The target is pancreatic adenocarcinoma up-regulated factor from Lagomorpha.

Target sequence: MLLLLLALALLGTPASWAETMYGLQGEKFFSTYVDEDYDIRAVRITTNLLGQIQSIQVKVGWVWDAVYGTTGWKTQELILQPEEHITSVQGQYLLKIWRLTLCTNHSRCVEFGKAAGKPFSALPTEDGQVLKGIFGFLASPGFRSIGFRWGPLLAESLPGPACNSTQ

Starting minibinder sequence: MSPFEQMLALLNRLIALSKMDPSPEVDAESARAFARHRDLKAEYGASLSEEEKRILDEAKKELRRADRGYWHRKVAQAAASGSQ

Co-folded model of the target and the binder:
Amino acid sequence: MLLLLLALALLGTPASWAETMYGLQGEKFFSTYVDEDYDIRAVRITTNLLGQIQSIQVKVGWVWDAVYGTTGWKTQELILQPEEHITSVQGQYLLKIWRLTLCTNHSRCVEFGKAAGKPFSALPTEDGQVLKGIFGFLASPGFRSIGFRWGPLLAESLPGPACNSTQ
Amino acid sequence: MSPFEQMLALLNRLIALSKMDPSPEVDAESARAFARHRDLKAEYGASLSEEEKRILDEAKKELRRADRGYWHRKVAQAAASGSQ
């Protein structure tokens, strides 16, 4: 019975790599809204005077989700274009999250925060997946850890010979 | 109106808005309709019948096409005005 339960657990965790978390376990869990029909259209991140990340907010479809974290000194936005998606994230943490670099399928990267501490690279385990959400543990202030939810492109956003592209 | 009828009406509203010329007023109305639909989906989505889900799914397909067109036109308008 125990061996069977362990085997089922191993077989039932195909998405465990997509749920990887970077940093230390913290006080309060957060997770951004994920919509089955719309993807992230913008990311807003604030940093303090030291360059440490203080808050994260994502726009999904037409609306901004909640602000996770505290207000800071400088706010930067990554506003995505049509058919543009975040395909990789690099970052750095030293006790808290300091830097995130968000890179897109349009070959551009935007850096938030100052480089400090251990680097990490967050990539989906399956090619073609795009960022759907952000999660992790809050600190007081800032982020103790962060993780990324990856998922497939929505059916109507797939590239190719679509009849409704460009007129 | 039932929750299903409200969801369908909001999707049809979003489709109609997405076929208009881009403007801050259309954006604001689209955001309100989207948020209301999201809230109804969170509260009542699990209780929908399979037939109701199919009807909403067909509306969502049309909405995705209209929304993509609206987003492209909005970006094109901004580029033409030099406000990128």
């Amino acid at each position: 019975m125990l061996l069977l339960l362990l085997a089922l657990a191993l077989l039932g965790t195909p998405a465990s790599w997509a749920e990887t978390m970077y940093g230390l376990q913290g006080e309060k869990f957060f997770s951004t809204y994920v919509d089955e029909d719309y993807d992230i259209r913008a990311v807003r991140i604030t940093t303090n005077l030291l360059g440490q990340i203080q808050s994260i907010q994502v726009k999904v479809g037409w609306v901004w989700d909640a602000v996770y974290g505290t207000t800071g000194w400088k706010t930067q936005e990554l506003i995505l274009q049509p058919e543009e998606h975040i395909t990789s994230v690099q970052g750095q943490y030293l006790l808290k999250i300091w830097r995130l670099t968000l890179c897109t399928n349009h070959s551009r990267c935007v850096e938030f925060g100052k480089a400090a501490g251990k680097p990490f690279s967050a990539l989906p385990t399956e090619d073609g997946q795009v960022l759907k959400g952000i999660f992790g543990f809050l600190a007081s202030p800032g982020f103790r850890s962060i993780g990324f939810r990856w998922g497939p492109l929505l059916a109507e956003s797939l590239p190719g010979p679509a009849c409704n592209s460009t007129q | 109106m039932s929750p299903f009828e409200q969801m369908l009406a909001l999707l049809n509203r979003l489709i109609a808005l997405s076929k208009m010329d881009p403007s801050p007023e259309v954006d604001a109305e689209s955001a309100r309709a989207f948020a209301r639909h999201r809230d109804l989906k969170a509260e009542y989505g699990a209780s929908l019948s399979e037939e109701e889900k199919r009807i909403l799914d067909e509306a969502k397909k049309e909405l995705r096409r209209a929304d993509r067109g609206y987003w492209h036109r909005k970006v094109a308008q901004a580029a033409a005005s030099g406000s990128q």

Every structure and outcome described here is a computed prediction, and none rests on a binding measurement.

The first candidate, S30Q/R38K, is predicted to bind better than the starting design. Both mutations lie in the binder's second helix, and both keep their partners: Q30 rests against target W62 as the serine did, and K38 takes over from arginine against target Y33. Glutamine may cover more of the tryptophan ring, while lysine preserves a long, positively charged side chain beside the tyrosine. Because the two arrive together, neither can be given the credit. This candidate becomes the baseline.

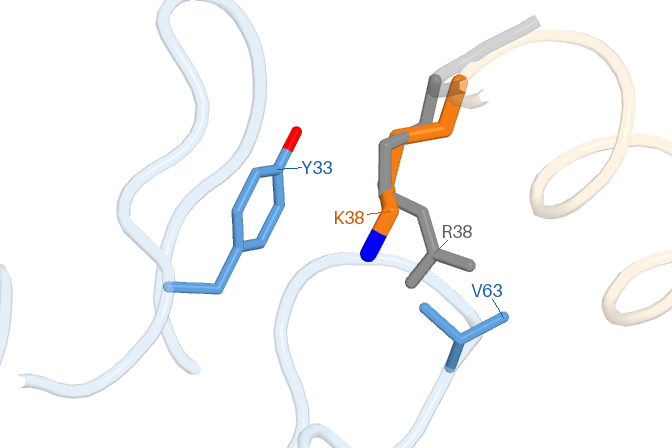
R38K near target Y33 and V63, with the old side chain in gray, the new one in orange and the target's residues in blue. Only one of the repeated predictions is pictured each time, with dashes for its possible hydrogen bonds; the description keeps to bonds found in a majority of the models.

For the R68Q variant, binding to the target probably deteriorates. R68, in the binder's third helix, forms a salt bridge with E83 in a target loop, whereas glutamine only grazes P82 and E83. The shorter, neutral side chain appears to give up the ionic pair without making any substantial contact in return. R68 is retained.

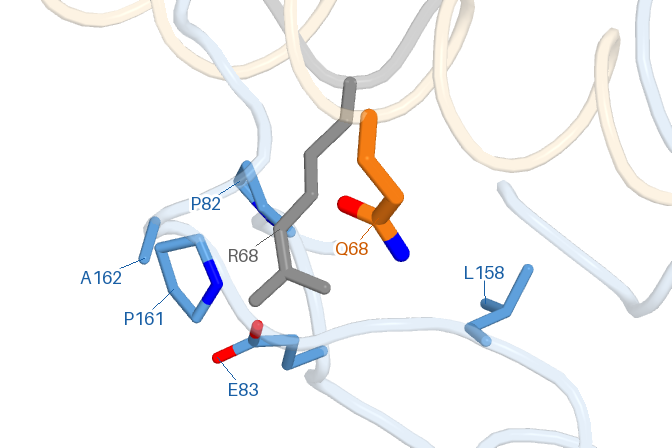
R68Q with target P82, E83, L158, P161 and A162.

A31L/R68K registers as probably far looser than the baseline. In the second helix, A31 only brushes target W62 and V63, while leucine presses against W62. K68 lies along target E83 and pairs ionically with both E83 and E156, and binder R64 gains a hydrogen bond to the backbone of target D37. These apparently favorable contacts do not explain the decline. Leucine may crowd a spot suited to a small residue, but its effect cannot be separated from the lysine's, and neither mutation is kept.

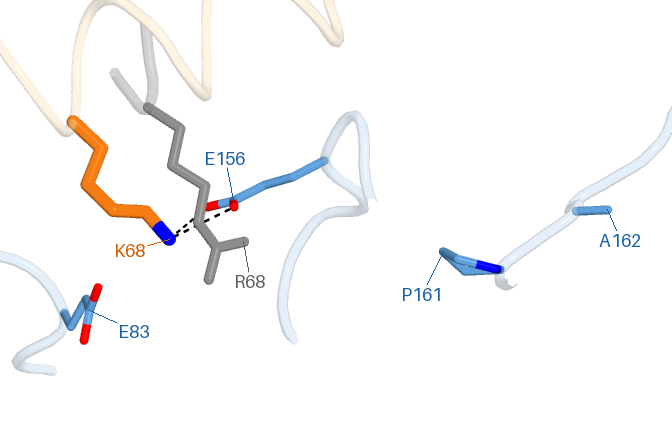
R68K with target E83, E156, P161 and A162.

After K60R, the binder is expected to hold the target more loosely than the baseline does. K60, in the third helix, lies against target D37 and forms a salt bridge with it, and arginine does both as well. The contacts therefore leave the loss unexplained, although the broad guanidinium group may fit this acidic loop less comfortably than a compact amine. Lysine stays.

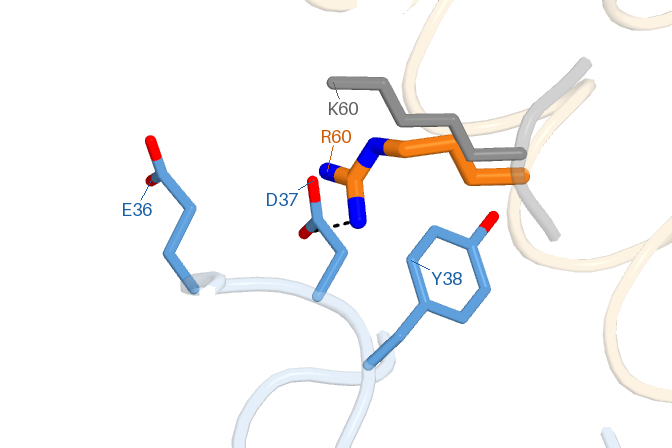
K60R with target E36, D37 and Y38.

The predicted verdict on R68M is that binding holds steady. Methionine cannot make the salt bridge with target E83, but it lies against that residue, and binder L63 picks up a contact with target Y38. Set beside R68Q, this suggests that the charge at position 68 is dispensable if a long side chain supplies close contact instead. With no clear gain, the baseline keeps its arginine.

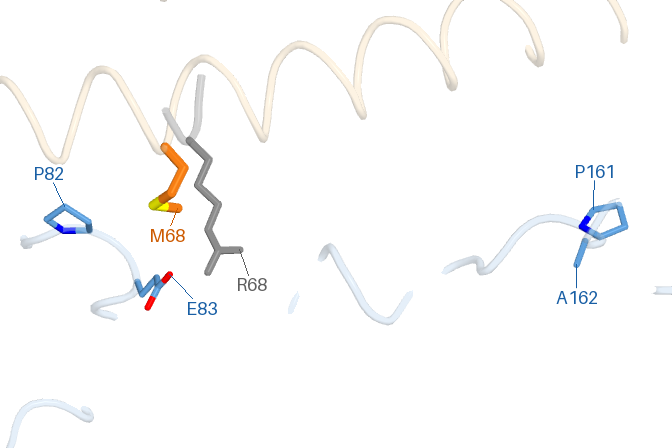
R68M with target P82, E83, P161 and A162.

With R64V, binding probably deteriorates sharply. In the baseline, this third-helix arginine makes only glancing contact with target E156, and valine has no stable partner at all. So small a change in contacts does not account for so large a loss. R64 does form a salt bridge with target D37 in the starting design, so its charge may matter near these acidic loops. The β-branched valine is also a poorer helix former. The mutation is discarded.

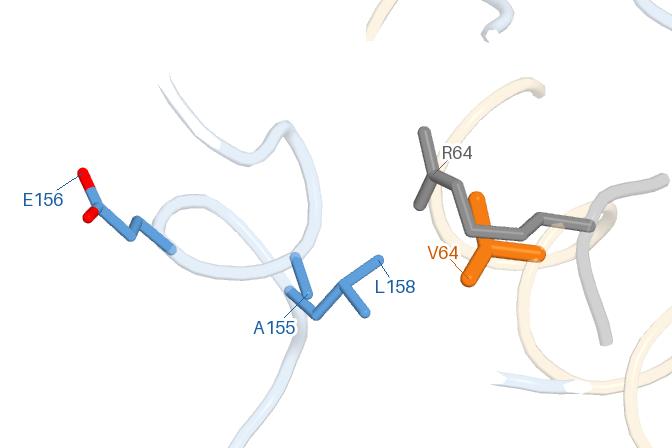
R64V with target A155, E156 and L158.

Q30Y/K38E emerges as probably much looser than the baseline. The original residues sit against target W62 and Y33, respectively, but the variant cannot be placed on the target with confidence, so no new contacts can be assigned. Glutamate reverses a charge near the target's acidic D35, E36 and D37, and tyrosine adds a rigid ring beside W62. Either could be responsible, and neither is carried forward.

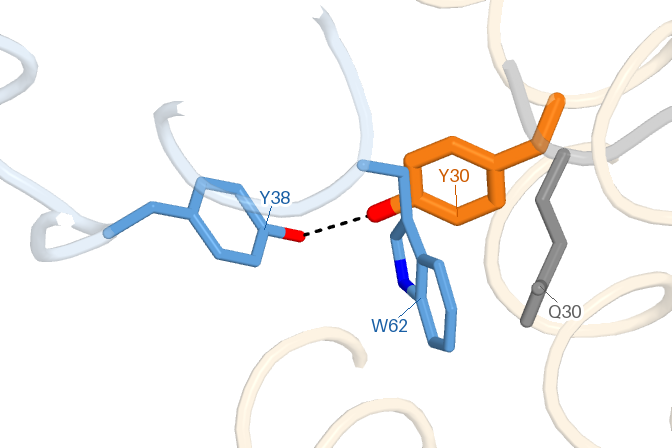
Q30Y with target Y38 and W62.

After K38F/D67W, the modelled hold on the target is far weaker than the baseline's. F38 keeps the contact with target Y33 and extends to target D35 and Y38. In the third helix, W67 lies against target R41, W62 and P82 but forfeits the aspartate's salt bridge with R41. The neighbors shift too: binder K41 loses its salt bridge with target E36, binder W71 and V75 lose contact with target R41 and P82, respectively, and binder D57 comes close to the like-charged target D37. A few new contacts elsewhere seem not to compensate. The two rings probably disturb a well-matched charged interface, though their separate shares are unknown, and both are dropped.

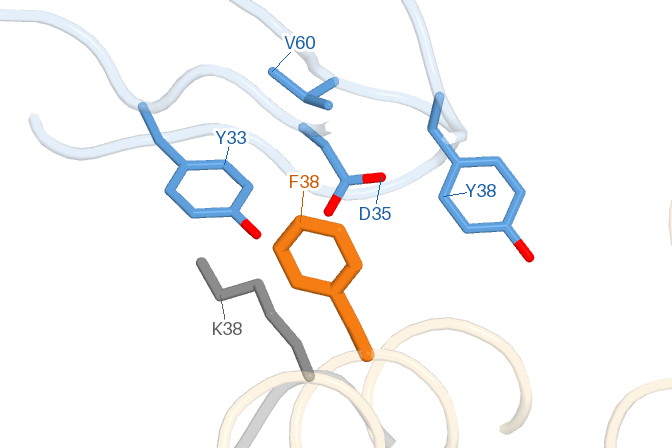
K38F with target Y33, D35, Y38 and V60.

For K38M/R64I, the computed verdict is worsened binding. Methionine still rests on target Y33, and isoleucine trades the arginine's faint contact with target E156 for an equally faint one with target Y38. Meanwhile, target D37 loses its salt bridge with binder K41 and its close packing with binder K60. Removing two positive charges plausibly loosens the grip on this acidic loop, which would agree with R64V, although neither mutation is isolated here. The baseline is unchanged.

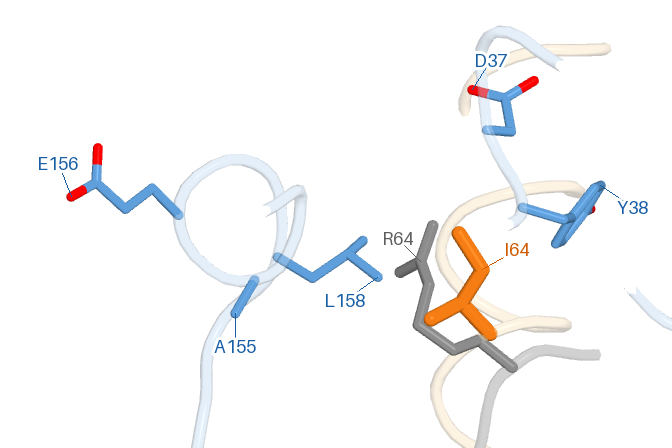
R64I with target D37, Y38, A155, E156 and L158.

For the D67E variant, binding probably falls off steeply. Like aspartate, glutamate forms a salt bridge with target R41 and lies against target W62, and binder Q30 even gains a hydrogen bond to W62. The contacts offer no explanation. One inference is that the space between R41 and W62 suits a short side chain, so that even one extra methylene is costly, which would also fit the result for K38F/D67W. D67 remains.

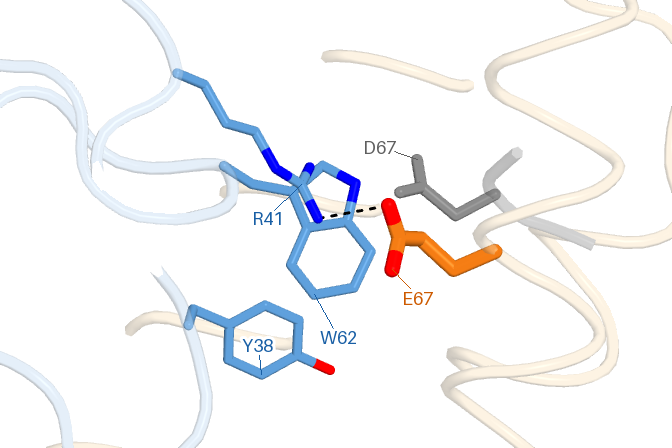
D67E with target Y38, R41 and W62.

Q30L/K60Y stands out as probably far looser than the baseline. Leucine keeps the contact with target W62, while tyrosine stays against target D37 but cannot form a salt bridge with it. Binder K41 also loses its pairing with target E36. Around W62, binder L63 and D67 no longer lie against the ring, although D67 gains a hydrogen bond to it and binder Y70 comes into contact. The weakened pairing with the acidic loop is a plausible cause, but leucine may contribute, and both mutations are set aside.

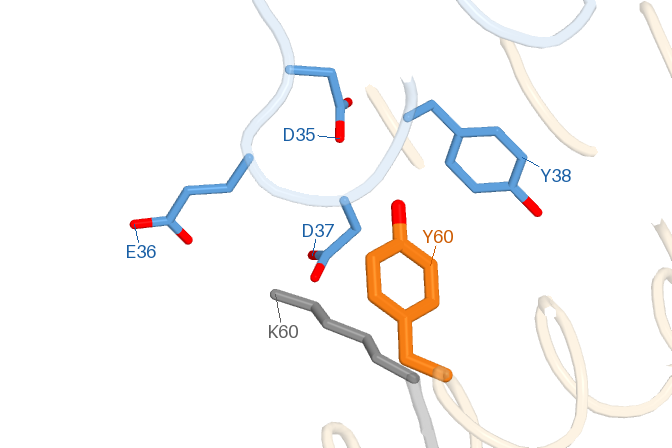
K60Y with target D35, E36, D37 and Y38.

After W71R, the binder is predicted to hold the target more tightly than the baseline does. The third-helix tryptophan lies against target R41, Q81 and P82. Arginine keeps the contacts with R41 and P82 and donates a hydrogen bond to the backbone of Q81, while L14 in the binder's first helix now reaches target W62. The new residue does bring a positive charge close to target R41, but the hydrogen bond and a more flexible fit apparently outweigh the repulsion, perhaps helped by the acidic binder D67 one turn away. W71R joins the baseline.

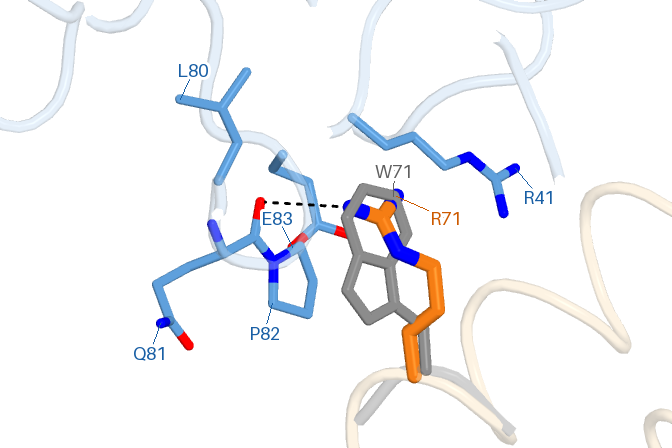
W71R with target R41, L80, Q81, P82 and E83.

The predicted verdict on R71A is a decline from this new baseline. Alanine still touches target P82, but it loses both the contact with target R41 and the hydrogen bond to the Q81 backbone. Relieving the like-charge encounter is not enough to make up for this, which suggests that arginine contributes interactions of its own beyond removing the tryptophan's bulk. R71 is kept.

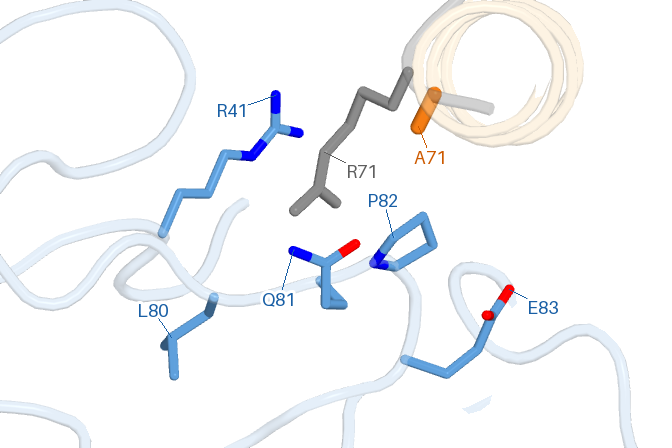
R71A with target R41, L80, Q81, P82 and E83.

For A31E/K61S, binding probably weakens. Glutamate, like alanine, only skims target W62 and V63, and position 61 in the third helix has no stable target contact as either lysine or serine. Elsewhere, binder L14 loses contact with target W62, and binder R68 no longer lies closely along target E83. The effect may be indirect: both mutations make the binder more negative opposite an acidic surface, and serine supports a helix less well than lysine. Neither is adopted.

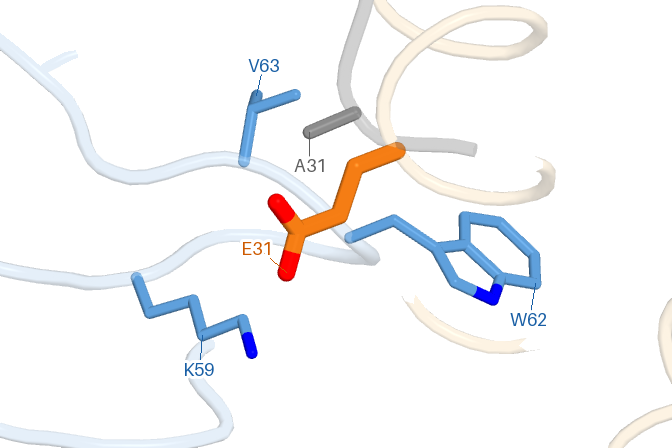
A31E with target K59, W62 and V63.

S2T/Q30G reads as probably looser than the baseline. Position 2, in the binder's N-terminal loop, has no lasting contact with the target before or after. Glycine at position 30 all but loses target W62, and binder L63 and D67 also slip off that ring. New contacts from binder K60, Y70 and R71, to target E36, W62 and the L80 backbone respectively, do not appear to compensate. Glycine is the likelier cause, since it removes a contacting side chain and tends to destabilize helices, but it is not tested alone. The baseline stands.

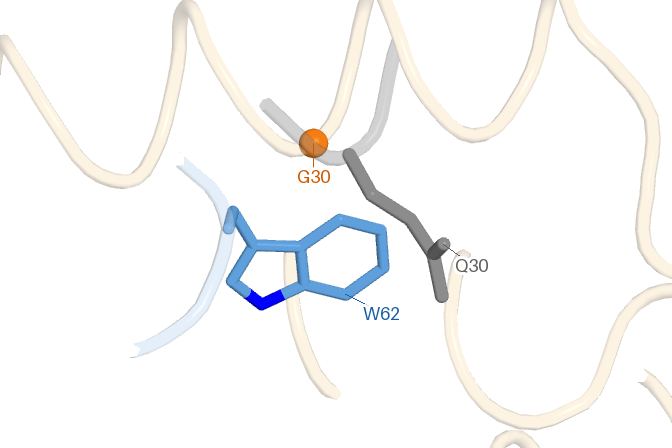
Q30G with target W62.

The best design overall is therefore S30Q/R38K/W71R, which has a confidently modelled interface and is predicted to bind far better than the starting design.

Final sequence: MSPFEQMLALLNRLIALSKMDPSPEVDAEQARAFARHKDLKAEYGASLSEEEKRILDEAKKELRRADRGYRHRKVAQAAASGSQ

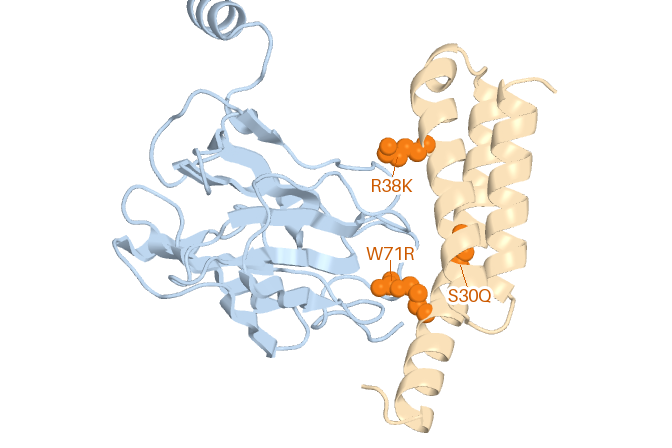
The whole final complex, with the target in pale blue, the binder in pale orange and the side chains that differ from the start as orange spheres.

The predictions favor a binder that surrounds target W62 and meets the neighboring loops with well-fitted charges. Binder L14, Q30, F34, L63 and D67 gather around that tryptophan, with F34 also covering target Y38 and V63. On one side, lysines at binder positions 41 and 60 pair with the acidic E36–D37 stretch, and K38 rests on target Y33. On the other, a short aspartate at 67 pairs with target R41, arginine at 71 reaches the backbone of target Q81, and binder H72 and V75 cover target P82, with H72 also hydrogen-bonding to E83. Position 68 appears to need a long side chain that engages E83, whether arginine or methionine, and arginine is preferred at 64 despite its sparse contacts.

The predictions disfavor even the conservative replacements K60R and D67E, as well as glutamine at 68, valine at 64 and alanine at 71. More tentatively, since the evidence comes from paired mutations, they argue against aromatic residues at 30, 38, 60 and 67, glycine at 30, larger residues at 31, and added negative charge facing the target's acidic loops.